The target is a Por secretion system C-terminal sorting domain-containing protein from the bacterium Dokdonia, and the sequence shown may be only one domain of it. Por systems export proteins across the outer membrane of Bacteroidetes bacteria.

Target sequence: MKKQLFFITCISLMVSQSVFAQFPVLFEGEWKLELLTIDGEDFVPPMNDEVEMIGLVFEEESEGIPPVFDTYVCNGFFGFLSFQEETGMLPSFSFDEYSMTLIECDLSENSVFENLYFNFYLNGIEDVFEYDIIYLGNAPTLSVYNTNGDAAFYGNPFLSLRDNTLPSFSIYPNPVQSQLYIETDSQEDYTITVFDIQGRMLITTSKEALGINSIDVQHWKSGLYFLRIEDQKGKVTAKRFLKN

The site is centred on the target strand from Asp96 to Thr101, which continues into a loop at Leu102 and Ile103. Beside it lie strand residues Asp70, Tyr72, Gly76, Phe78 and Phe80. The surface is mixed: Asp70, Asp96, Glu97 and Glu126 carry negative charge, while Tyr98, Met100, Leu102 and the two phenylalanines offer aromatic or greasy contact.

The binder is a minibinder of 94 residues. Its first strand, residues 5 to 10, runs alongside the target's 96–102 segment, with backbone hydrogen bonds from Glu6, Glu8, Lys10 and Lys12. Its seventh strand and the loop before it supply a second set of contacts, from Lys81 to Arg88.

Starting binder sequence: GKETVEFEYKSKKGYRLNLILTYDEDDDDDIEVEFLLEDKDGDEIEIDDDNVEVDREDPDEITIRFNDDIKAIIDIKNPKKYKLQVERKKSLLV

Here is the predicted structure of the unmutated complex.
Amino acid sequence: MKKQLFFITCISLMVSQSVFAQFPVLFEGEWKLELLTIDGEDFVPPMNDEVEMIGLVFEEESEGIPPVFDTYVCNGFFGFLSFQEETGMLPSFSFDEYSMTLIECDLSENSVFENLYFNFYLNGIEDVFEYDIIYLGNAPTLSVYNTNGDAAFYGNPFLSLRDNTLPSFSIYPNPVQSQLYIETDSQEDYTITVFDIQGRMLITTSKEALGINSIDVQHWKSGLYFLRIEDQKGKVTAKRFLKN
Amino acid sequence: GKETVEFEYKSKKGYRLNLILTYDEDDDDDIEVEFLLEDKDGDEIEIDDDNVEVDREDPDEITIRFNDDIKAIIDIKNPKKYKLQVERKKSLLV
């Protein structure tokens, strides 16, 4: 009888339950892809008329349905997951099965990025994906790693893009090599705090509303950075940039 | 108008389904399906085409029953986010 094998398997799963089982935020909202790192090169997702945002949703196991992985660019990539919470490691998941649509994007730049993004998962489809959640203030971020050392970085699943309580801020260029410029139609001074991907605060500076403001990032390591912009009333918004 | 979408599916055990769905947004009875079902070694799993059943009792969902053991369920509610799931009897696809 195969009952003894099931019992042994269940005991192994119970022993390997991870300290990170308390990341319920993974299953809440829609994570927004912000950066893909493949072979040490960073790729920023496109934003255009066809692709406004690349989302990722995880759903918990429910009524005999395994946990769900659901992401898209032009095509959909959908799968059922097993979560594997190995001792001494980040929490992880693996795919039990997947499906995807096979259409051509209207814009070739979207097809190029989709190929990179879906292959980040497909190239590791037989392996595990480790993940980590780091809070930047009250804004969670998700990092997903494959066994090739590649990574996908996702932003706050609760962020409303319709926050109109703050003046318009633009940062450029993105990607940036040396000088990051900040433009605003604000009449008030503001404070910028910059964080790296691990949530470490790098700089806090106050900026005058008039004129062109900039931050020298010439000597910063290549990678993704987050800006927290706070006005004098304590209202906060976040921006992201890629340092080359 | 007619809509066509192609899917690729792979199970953990290596079974594969490639499926092309053509359906009409305005005619629930106008559904065409082309498919190829393969085992982990790439060998075609034989399906009697005369026994394949297709239904759209829910206007947002198309079900394709290949036999008593295998069916595909396609969510067509949002044409920008089609989803395909495959349901299998445990003893045949494990």

The structures and the binding outcomes described here were all computed, not measured.

Mutant 1: Y9E and K12R

The first mutant carried two mutations. Binder Tyr9, on the first strand, hydrogen-bonded to target Glu97 and lay against Glu97 and Ser99. Binder Lys12, in the loop after that strand, paired with target Asp96 through its backbone and formed a salt bridge with it. The mutant is expected to be a weaker binder than the starting design, which remained the running best. Glu9 still touched Ser99 but now sat close to Glu97, and Arg12 kept the backbone bond without the salt bridge. Placing one negative charge near another probably contributed to the loss.

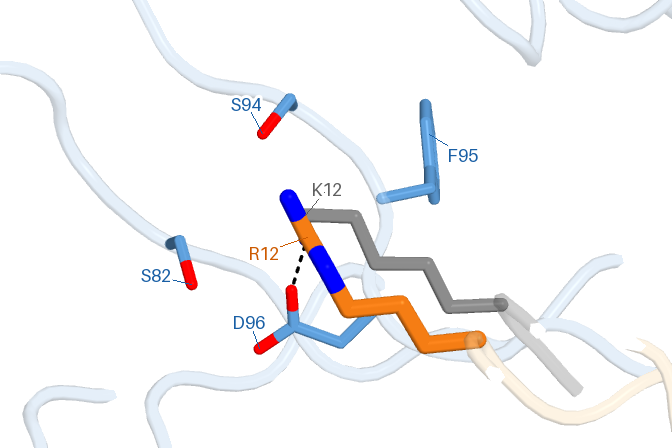
K12R, with the old side chain in gray, the new one in orange and target residues, including Asp96 and Phe95, in blue. Here and below, any dashes link polar atoms that lie close in one sampled model; the description keeps to bonds found in a majority of the models.

Mutant 2: E6P and K10G

Both mutations fell on the first strand. Binder Glu6 shared a backbone hydrogen bond with target Leu102 and rested against it. Binder Lys10 did the same with Tyr98 and also formed a salt bridge with Glu126. The model gave a large predicted loss, and the starting design stayed in place. The mutant's placement was too uncertain for new contacts to be read. Proline has no backbone N–H to offer and glycine has no side chain, so a disturbed strand is a plausible cause.

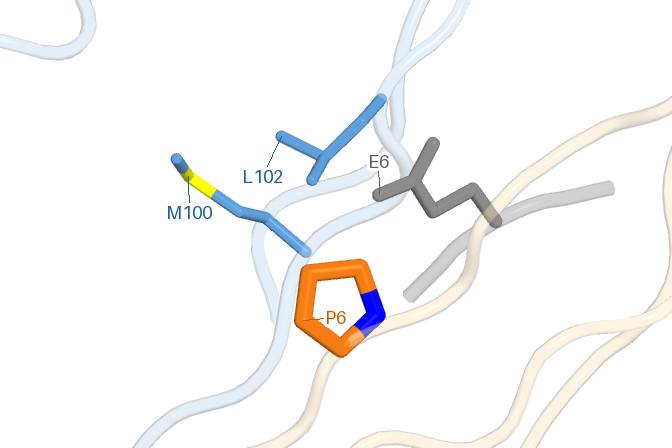
E6P laid onto the earlier design's pose, near target Met100 and Leu102.

Mutant 3: E8R and K80A

Binder Glu8 hydrogen-bonded to target Tyr98, paired through its backbone with Met100 and touched Leu102. Lys80, in the loop before the seventh strand, made only slight contact with Cys74. By the score this mutant is inferior to the running best, so neither mutation was kept. Arg8 held the backbone bond and lay against Met100 and Leu102, but the bond to Tyr98 was gone, and Ala80 made no lasting contact. Losing that polar bond may have mattered, though the two mutations were not separated.

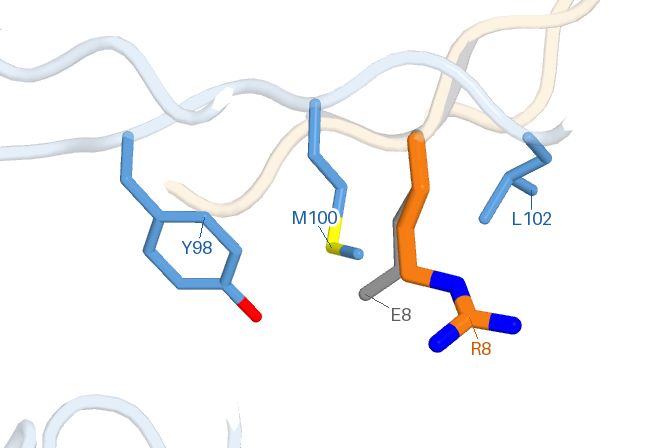
E8R beside target Tyr98, Met100 and Leu102.

Mutant 4: Y9R and K10P

Here two neighbours on the first strand changed together: Tyr9, with its hydrogen bond to target Glu97 and its contact with Ser99, and Lys10, with its backbone bond to Tyr98 and salt bridge to Glu126. The mutant is much less likely to bind, by the model, and the running best was unchanged. No dependable new contacts emerged. Arginine's charge should suit Glu97, so the proline, which cannot offer a backbone N–H, is the more obvious suspect, but this pair cannot prove it.

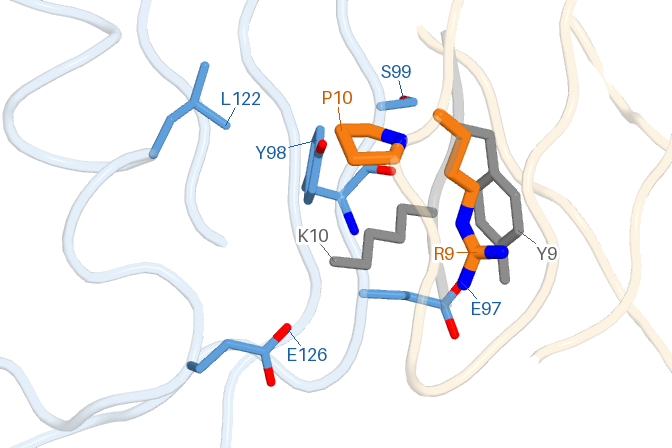
Y9R and K10P laid onto the earlier design's pose, near target Glu97, Tyr98 and Glu126.

Mutant 5: K10Q

This single mutation replaced Lys10, which paired with target Tyr98 through its backbone and with Glu126 through its charge. The predicted binding was about level with that of the running best, and the starting design was retained. Gln10 kept the backbone bond and the contact with Tyr98 but lost the salt bridge. That bridge therefore seems to add little here.

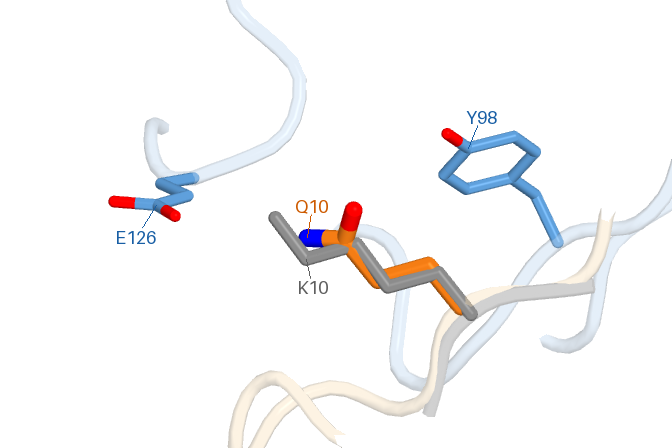
K10Q beside target Tyr98 and Glu126.

Mutant 6: K81R

Binder Lys81, in the loop leading to the seventh strand, lay against target Tyr72. Changing it alone to arginine brought a predicted gain, and this mutant became the running best. Arg81 still rested on Tyr72, while nearby Gln85 lost its contact with Phe78. The listed contacts do not explain the improvement. Arginine's larger, flat charged group may simply suit an aromatic neighbour better.

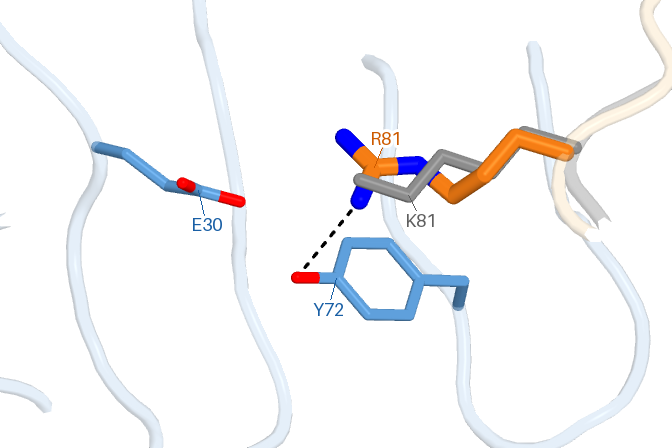
K81R beside target Tyr72 and Glu30.

Mutant 7: K10Q, with Arg81 in place

The same mutation at position 10 was now tried on the new background. Lys10 had kept its backbone bond to target Tyr98 and its salt bridge to Glu126. Again the model saw no real difference, and the running best kept its lysine. Gln10 lost the salt bridge but gained a further hydrogen bond to Tyr98, which may have offset the missing charge.

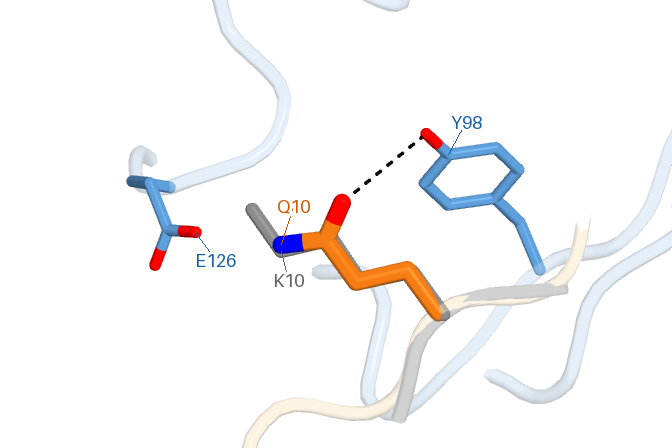
K10Q in the Arg81 background, beside target Tyr98 and Glu126.

Mutant 8: Y9R and R88Y

Tyr9 made its hydrogen bond to target Glu97 and touched Ser99. Arg88, on the seventh strand, formed a salt bridge with the same Glu97. Together the two mutations are expected to give a far weaker binder, and neither was carried forward. The new interface could not be placed reliably. The aromatic and the positive residue had in effect traded positions around Glu97, so the arrangement of the two may matter as well as their presence.

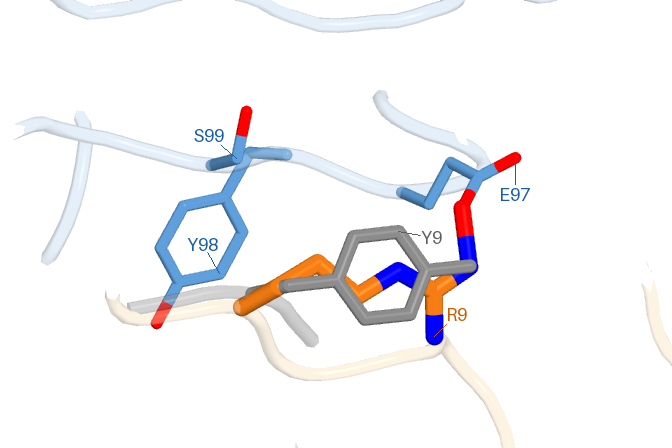
Y9R near target Glu97, Tyr98 and Ser99.

Mutant 9: E8Q and R81Y

Glu8 offered a hydrogen bond to target Tyr98, a backbone bond to Met100 and contact with Leu102, and Arg81 lay against Tyr72. The score put this mutant far below the running best, which stood. Gln8 kept only the backbone bond, while Tyr81 still touched Tyr72. The side-chain contacts lost at position 8 fit a weaker interface, but they do not account for so large a drop.

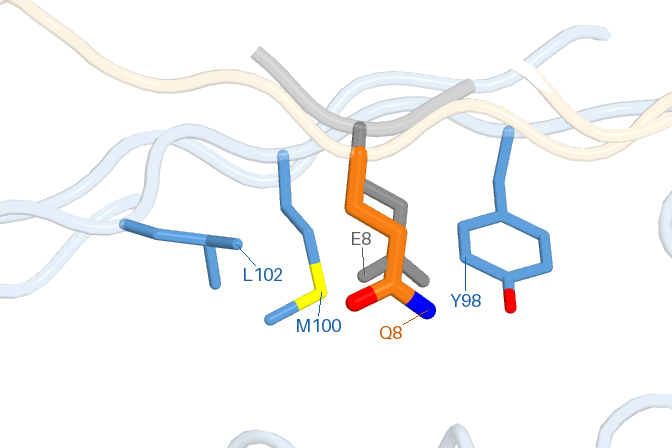
E8Q beside target Tyr98, Met100 and Leu102.

Mutant 10: R81I and L84E

Arg81 rested on target Tyr72. Leu84, on the seventh strand, made a backbone hydrogen bond to Ser99 and touched it. A large predicted loss followed, and both original residues stayed. No trustworthy pose was available to show what replaced the old contacts. The pair removed a positive charge and added a negative one facing an acidic target, which is a likely reason.

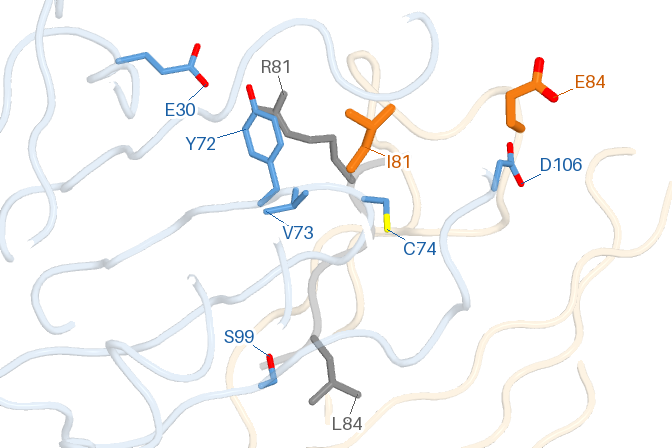
R81I and L84E laid onto the earlier design's pose, near target Tyr72 and Ser99.

Mutant 11: F7V and R81M

Binder Phe7, on the first strand, lay against target Thr101, and Arg81 against Tyr72. This mutant, too, is much less likely to bind, by the model, and the running best did not change. Its new contacts could not be assigned with confidence. Valine is smaller than phenylalanine and methionine lacks arginine's charge, so either mutation could have cost something.

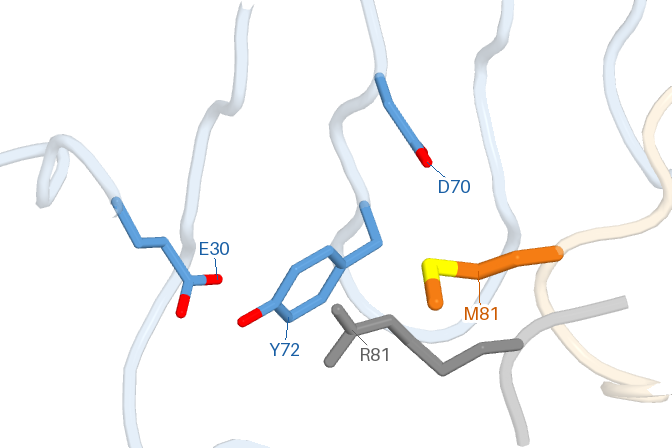
R81M near target Asp70 and Tyr72.

Mutant 12: E6I and E8M

Two acidic residues of the first strand became greasy ones. Glu6 paired with target Leu102 through its backbone and touched it; Glu8 hydrogen-bonded to Tyr98, paired with Met100 and touched Leu102. The prediction was a near tie, and the mutations were not adopted. Ile6 kept both of its contacts. Met8 gave up the bond to Tyr98 but rested on Tyr98, Met100 and Leu102. Greasy contact probably made up for the lost polar bond.

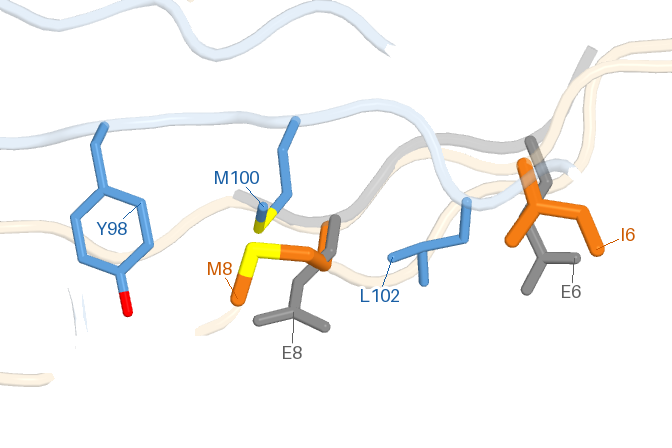
E6I and E8M beside target Tyr98, Met100 and Leu102.

Mutant 13: K83N and Q85E

On the seventh strand, Lys83 formed a salt bridge with target Asp70 and touched Phe78, while Gln85 lay against Phe80. The mutant is far inferior by the score, and the running best was kept. Asn83 only grazed Phe78, and Glu85 held no lasting contact, although Val5 newly reached Ile103. Losing the positive charge opposite Asp70 is a likely part of the cost.

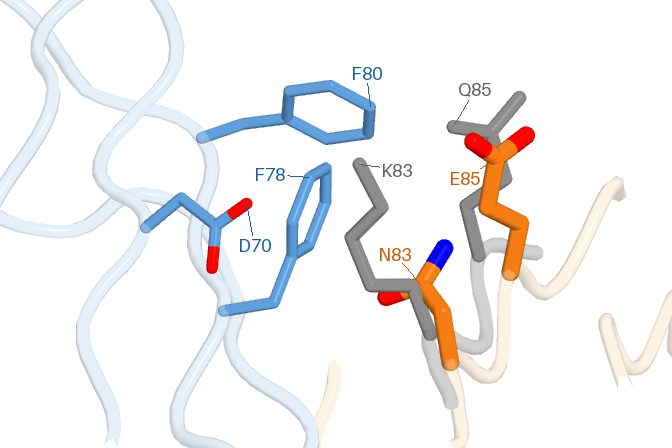
K83N and Q85E near target Asp70, Phe78 and Phe80.

Mutant 14: E8L and Q85R

Glu8 again supplied the hydrogen bond to target Tyr98, the backbone bond to Met100 and contact with Leu102; Gln85 touched Phe80. This mutant is expected to be a stronger binder, and it replaced the running best with both mutations in place. Leu8 kept the backbone bond and the contact with Leu102, and Arg85 stayed against Phe80. A greasy side chain plausibly suits Leu102, but the gain cannot be divided between the two mutations.

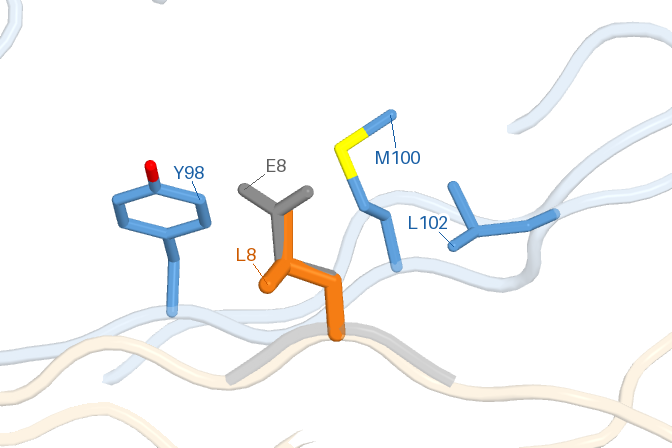
E8L beside target Tyr98, Met100 and Leu102.

Mutant 15: F7M and Y82A

Phe7 lay against target Thr101, and Tyr82, in the loop before the seventh strand, touched the same residue only lightly. The model predicted a further gain, and both mutations were carried forward. Met7 now reached Met100 as well as Thr101, while Ala82 kept a light touch. Lys80 gained a backbone hydrogen bond to Thr101 and contact with Ile103, and Arg81 reached Gly76. Against this, Arg81 lost a salt bridge with Asp70, and Val5 and Leu84 lost contacts with Thr101 and Ser99. The new contacts around Thr101 may outweigh those losses.

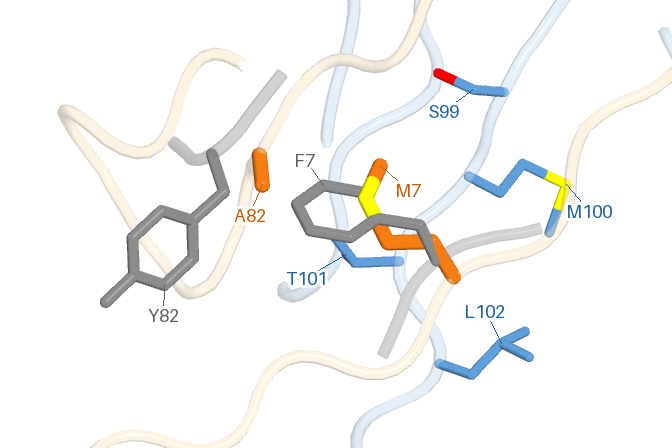
F7M and Y82A near target Ser99, Met100, Thr101 and Leu102.

The best design overall was this last mutant, which carried K81R, E8L, Q85R, F7M and Y82A. It is predicted to bind far better than the starting design, with a confidently modelled interface.

Final binder sequence: GKETVEMLYKSKKGYRLNLILTYDEDDDDDIEVEFLLEDKDGDEIEIDDDNVEVDREDPDEITIRFNDDIKAIIDIKNPKRAKLRVERKKSLLV

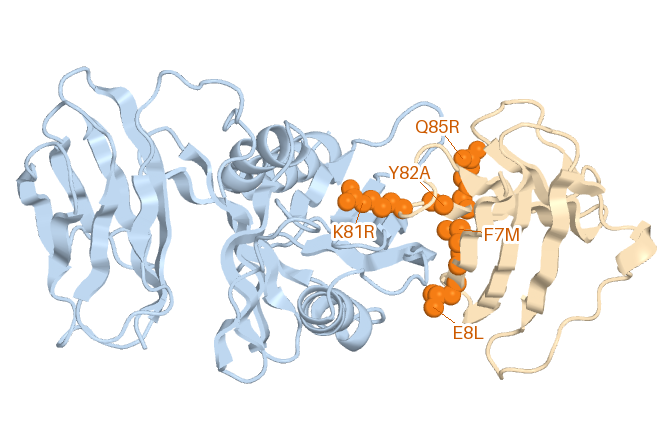
The whole final complex, with the target in pale blue, the binder in pale orange and the changed side chains as orange spheres.

What this target wants from a binder

The predictions favor a first strand that keeps its backbone pairing with target residues 96 to 102. Both mutants that put proline there, at position 6 or 10, fared far worse, though each carried a second mutation. Side chains on this strand have more freedom. Position 10 accepted glutamine in place of lysine twice, alone, at no clear cost. Position 8, near Met100 and Leu102, did best with leucine and held level with methionine, while arginine and glutamine appeared in weaker mutants. Position 7 favored methionine over phenylalanine, and valine appeared in a much weaker mutant. All the results at positions 7 and 8 came from paired mutations.

Tyrosine at position 9 looks worth keeping beside Glu97 and Ser99, since every mutant that replaced it was predicted to be weaker, again always with a partner mutation. Lysine at position 12 offers a charge to Asp96.

On the second side, arginine at position 81 has the clearest support, because K81R was tested alone; tyrosine, isoleucine and methionine there all came in much weaker pairs. Lysine at position 83 suits Asp70, and arginine at position 85 can lie against Phe80. The main thing to avoid is added negative charge: glutamate at position 9, 84 or 85 always appeared in a weaker mutant, as might be expected against so acidic a surface.